Client: The target is pyrrolidone-carboxylate peptidase from Halalkalibacterium halodurans: MGNIILLTGFQPFLDYSINPTEAIVKELNGRKIGEYEVRGVILPVSFRESGDLLLHHFQTVQPTAVFMLGLAAGRGKITPERVAININSGPEDRDGIAPVDEPIRQGGPAAYFSTLPVRRLIQRLNEEGFPAEMSNSAGTYVCNHVMYRMLDYLHEKGSEQVAAGFVHLPASKELAAQHHSLPSMDLKDLTRAVTLMIEEL

The starting minibinder is: SNEEEKRQAREVAEVVGNMIELLMKFFEFWKEDLKDDKEFKELEEKVKELKKEYEKVKAGGENLDKEKLEDILEDLLDVVKRLAEKVKEFRQ

Consultant: Every structure and binding outcome here is a computed prediction, with no experiment behind it.

Client: Is changing binder phenylalanine 29 to glutamine and glutamate 74 to aspartate likely to make it stickier?

Consultant: No, predicted binding is about the same, so the start remains the current lead. Gln29 only grazes target Gly107, whereas the ring rested against Gln106 and Gly107. The shorter Asp74 keeps the salt bridge to target Arg82.

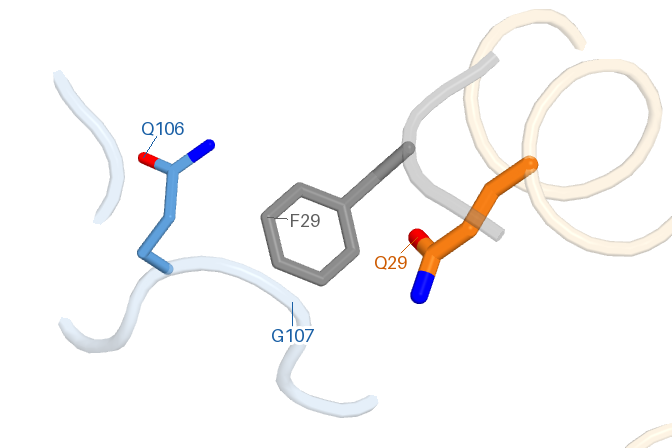
Phenylalanine 29 (gray) to glutamine (orange), with target Gln106 and Gly107 (blue). Each close-up shows one of several predicted models, with close polar atoms joined by dashes; a bond that most other predictions lack is treated as absent in the text.

Client: Following lysine 81 to tryptophan, how does the binder compare with the current lead?

Consultant: It is predicted to bind worse. Lys81 lies against target Phe113, while the bulky tryptophan finds no stable partner. Binder Asn18 and Leu22 also lose touch with target Ile87.

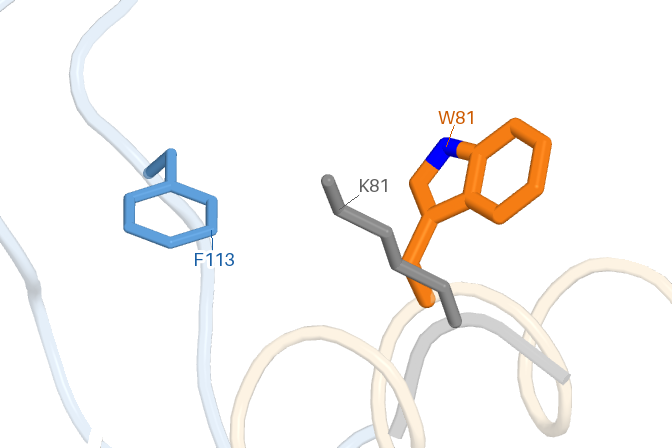
Lysine 81 to tryptophan, with target Phe113.

Client: How does phenylalanine 29 to glutamine look alone?

Consultant: Unremarkable, with modelled binding about unchanged. The ring's packing goes again, as does binder Trp30's hydrogen bond to the target Gly107 backbone, suggesting these contacts are dispensable.

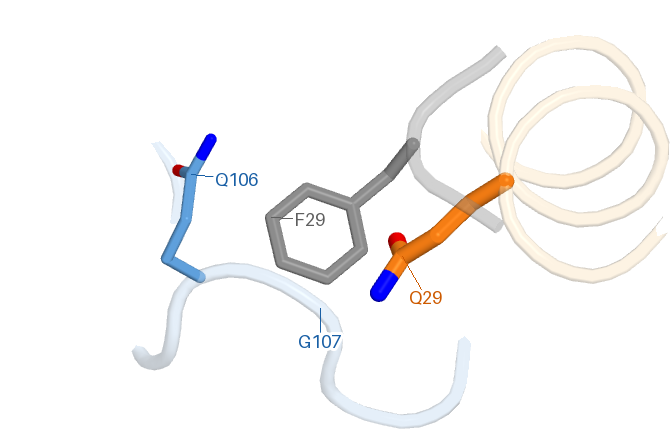
Phenylalanine 29 to glutamine, with target Gln106 and Gly107.

Client: Does lysine 81 to methionine improve complementarity?

Consultant: No, expected binding is comparable. Met81 meets target Tyr112 instead of Phe113. A slender, flexible side chain may fit here more easily than tryptophan, charged or not.

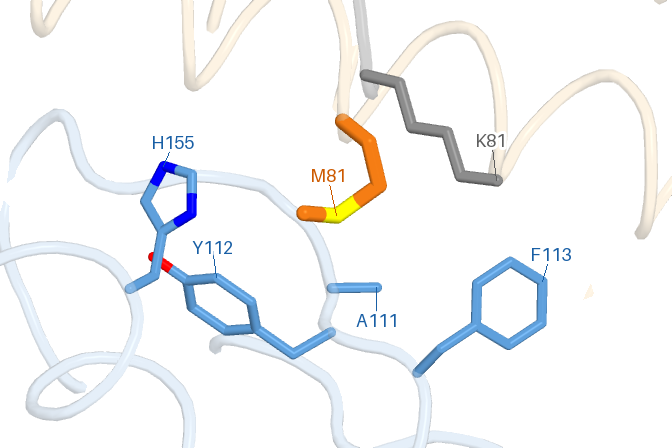
Lysine 81 to methionine, with target Ala111, Tyr112, Phe113 and His155.

Client: Would phenylalanine 29 to arginine be a gain or a loss?

Consultant: A predicted loss. Arg29 makes no lasting contact, giving up target Gln106 and Gly107. Glutamine sheds similar contacts without penalty, so lost packing alone doesn't explain this.

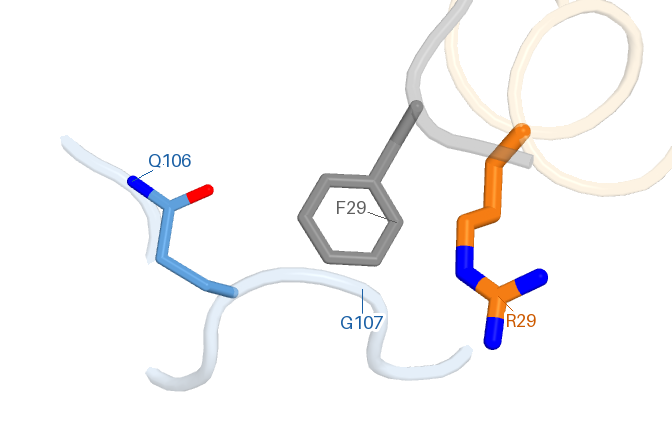
Phenylalanine 29 to arginine, with target Gln106 and Gly107.

Client: Is alanine 84 to asparagine likely to make the binder stickier?

Consultant: Yes, it is predicted to be slightly stickier, and this variant becomes the current lead. Ala84, on the binder's third helix, has no consistent partner. Asparagine reaches target Pro109 and hydrogen-bonds to the Ala111 backbone, so its amide probably helps by satisfying an exposed polar group.

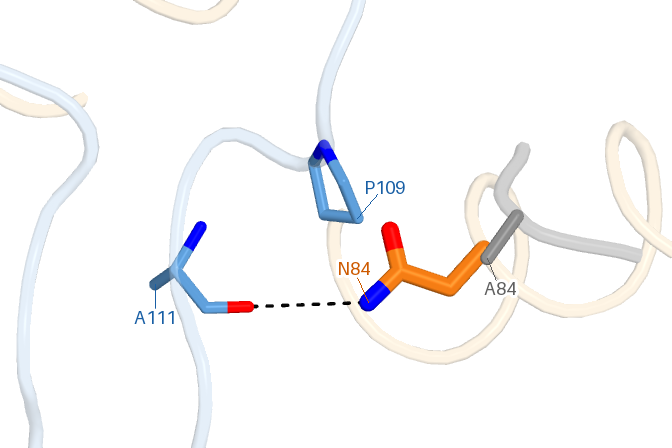
Alanine 84 to asparagine, with target Pro109 and Ala111.

Client: Following phenylalanine 26 to glutamate, how does binding compare?

Consultant: It is predicted to be far better, and the substitution is carried forward. Phe26, on the binder's first helix, leans on target Gly108 and Pro109. Glutamate keeps the Pro109 contact and adds a hydrogen bond to the target Ala110 backbone. A carboxylate can accept a bond from a backbone NH, which plausibly suits this loop better than a nonpolar ring.

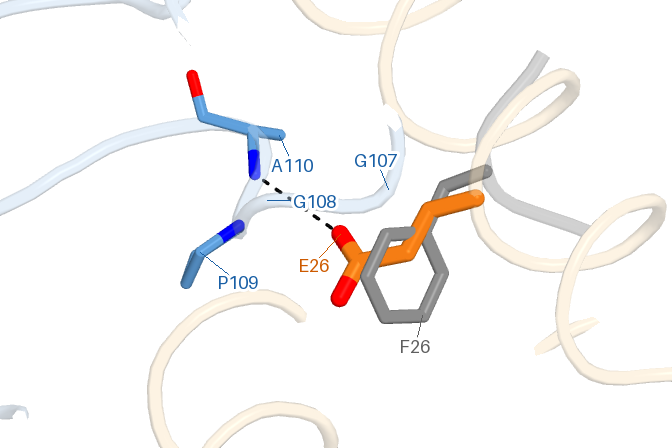
Phenylalanine 26 to glutamate, with the target loop from Gly107 to Ala110.

Client: How does asparagine 18 to leucine look?

Consultant: Poor; computed binding deteriorates. Asn18 touches target Ile85 and Ile87, but leucine retains only Ile85. Binder Leu22 also loses Ile87, and binder Asn84 loses its bond to target Ala111. Fit seems to matter more here than added hydrophobicity.

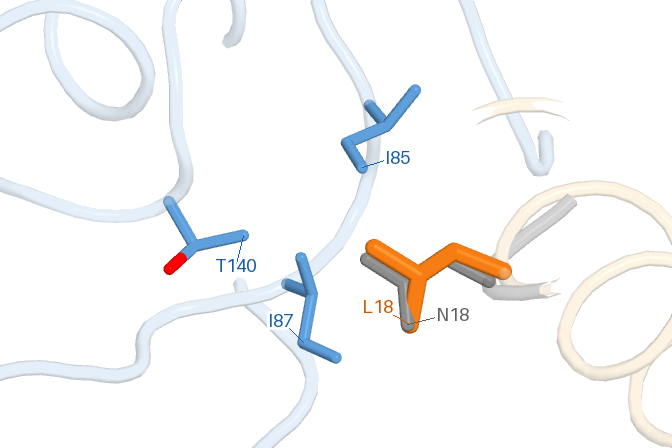
Asparagine 18 to leucine, with target Ile85, Ile87 and Thr140.

Client: Does leucine 77 to glutamate improve complementarity?

Consultant: Yes, predicted binding improves, making this the current lead. Leu77 sits against target Val83 and Phe113. Glutamate gives up Val83, keeps Phe113 and forms a salt bridge with target Arg82, while binder Glu74 loses its own. It probably suits this boundary by offering carbons to the ring and charge to the arginine.

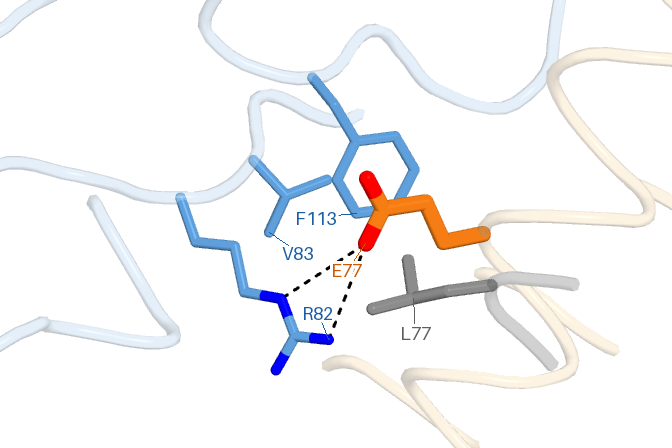
Leucine 77 to glutamate, with target Arg82, Val83 and Phe113.

Client: Would glutamate 74 to aspartate with glutamate 85 to arginine be a gain or a loss?

Consultant: A predicted gain, and both join the current lead. Asp74 forms a salt bridge with target Arg82, which Glu74 now only skims. Replacing Glu85 removes a like charge near target Glu160, though Arg85 merely brushes target His155. Restored attraction, relieved repulsion or both could be responsible; this variant cannot separate them.

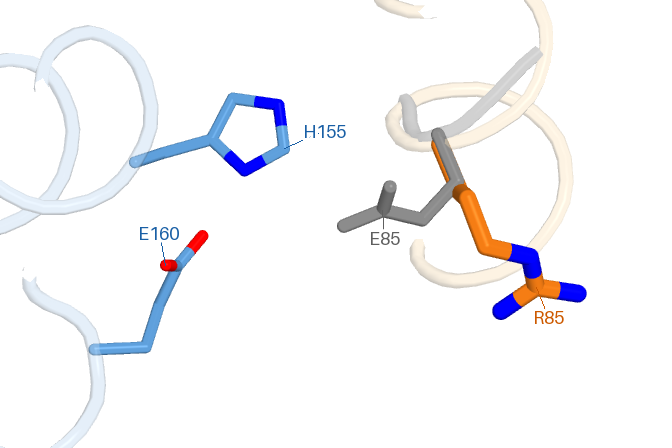
Glutamate 85 to arginine, with target His155 and Glu160.

Client: Is asparagine 84 to phenylalanine likely to make the binder stickier?

Consultant: No, it is expected to be less sticky. The ring lies against target Pro109, Tyr112 and His155, but the hydrogen bonds to Ala111 and His155 disappear. Since asparagine also edges out alanine, polar bonding appears more useful here than bulk.

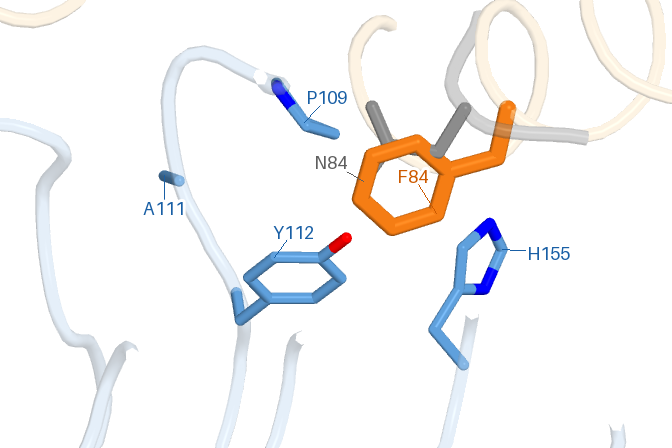
Asparagine 84 to phenylalanine, with target Pro109, Ala111, Tyr112 and His155.

Client: Following glutamine 8 to glutamate and aspartate 37 to serine, how does the binder compare?

Consultant: It is predicted to bind comparably, so neither is kept. Position 8 trades a hydrogen bond to target Glu133 for a like charge beside it, with no evident net cost for the pair. Position 37, in a binder loop, has no regular target contact either way.

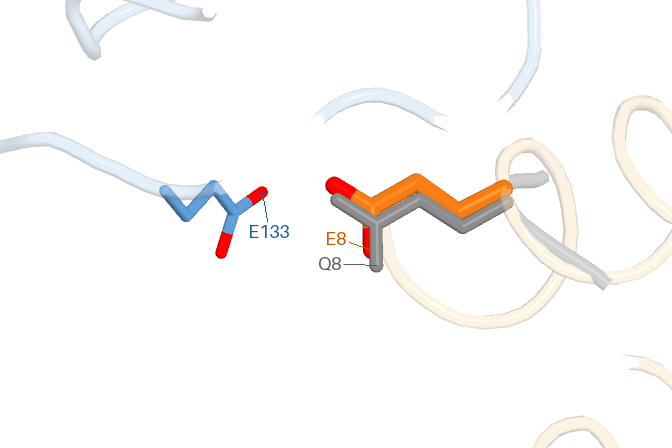
Glutamine 8 to glutamate, with target Glu133.

Client: How does methionine 19 to leucine look?

Consultant: Unremarkable, with modelled binding about level, so methionine stays. Both touch target Ile85 and Ala111, and leucine exchanges Phe113 for Ala110. This nonpolar patch apparently accepts either shape.

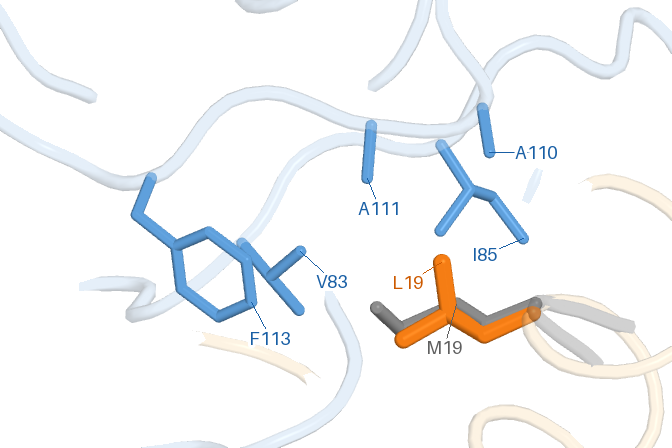
Methionine 19 to leucine, with target Val83, Ile85, Ala110, Ala111 and Phe113.

Client: Does valine 15 to histidine improve complementarity?

Consultant: No, predicted binding worsens. Valine rests on target Ser137; histidine adds a hydrogen bond there and reaches Ile85 and Gly139. However, binder Asn18 loses target Ile85, and binder Gln8 loses its bond to target Glu133. The larger ring may disturb how the first helix sits.

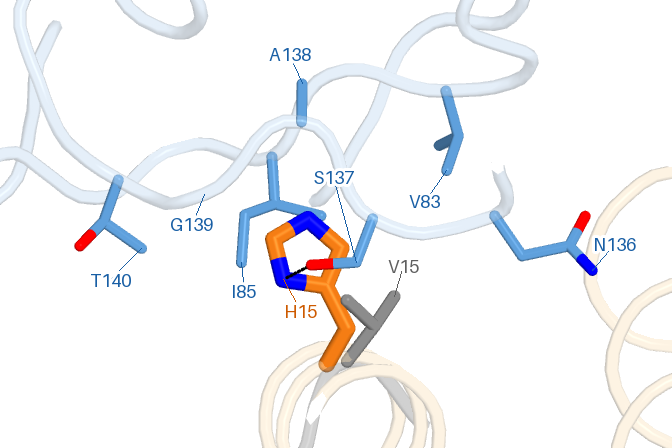
Valine 15 to histidine, with target Ile85, Ser137, Gly139 and their neighbours.

Client: Which design ranks best overall?

Consultant: The variant carrying Glu26, Asp74, Glu77, Asn84 and Arg85, which has a confidently modelled interface and is predicted to bind far better than the start: SNEEEKRQAREVAEVVGNMIELLMKEFEFWKEDLKDDKEFKELEEKVKELKKEYEKVKAGGENLDKEKLEDILDDLEDVVKRLNRKVKEFRQ

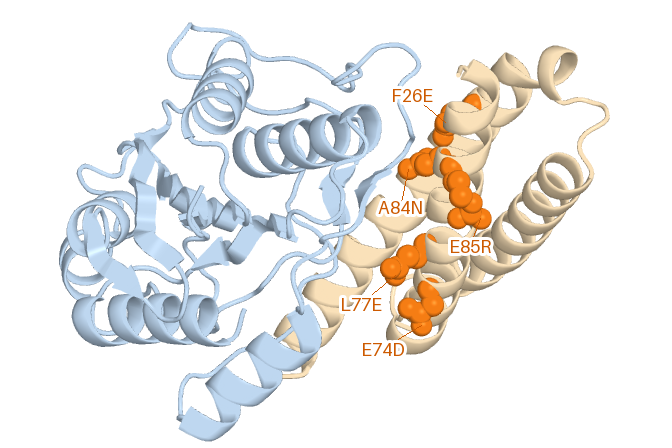
The whole complex, with the target pale blue, the binder pale orange and side chains differing from the start as orange spheres.

Client: What does this target want from a binder?

Consultant: The predictions favor hydrogen bonds to the target backbone at Ala110 and Ala111, chiefly from binder Glu26 and more modestly from Asn84. They also favor acidic side chains at binder positions 74 and 77 facing target Arg82, and possibly no acid at binder position 85, near target Glu160.

Alongside these, binder Met19, Leu22, Leu23 and Val80 cover the target's nonpolar surface around Ile85, Ile87, Ala110, Ala111 and Phe113, with leucine also acceptable at 19. Compact Val15 and Asn18 fare better on the binder than histidine and leucine, respectively. The predictions also argue against arginine at binder position 29, tryptophan at 81 and phenylalanine at 84.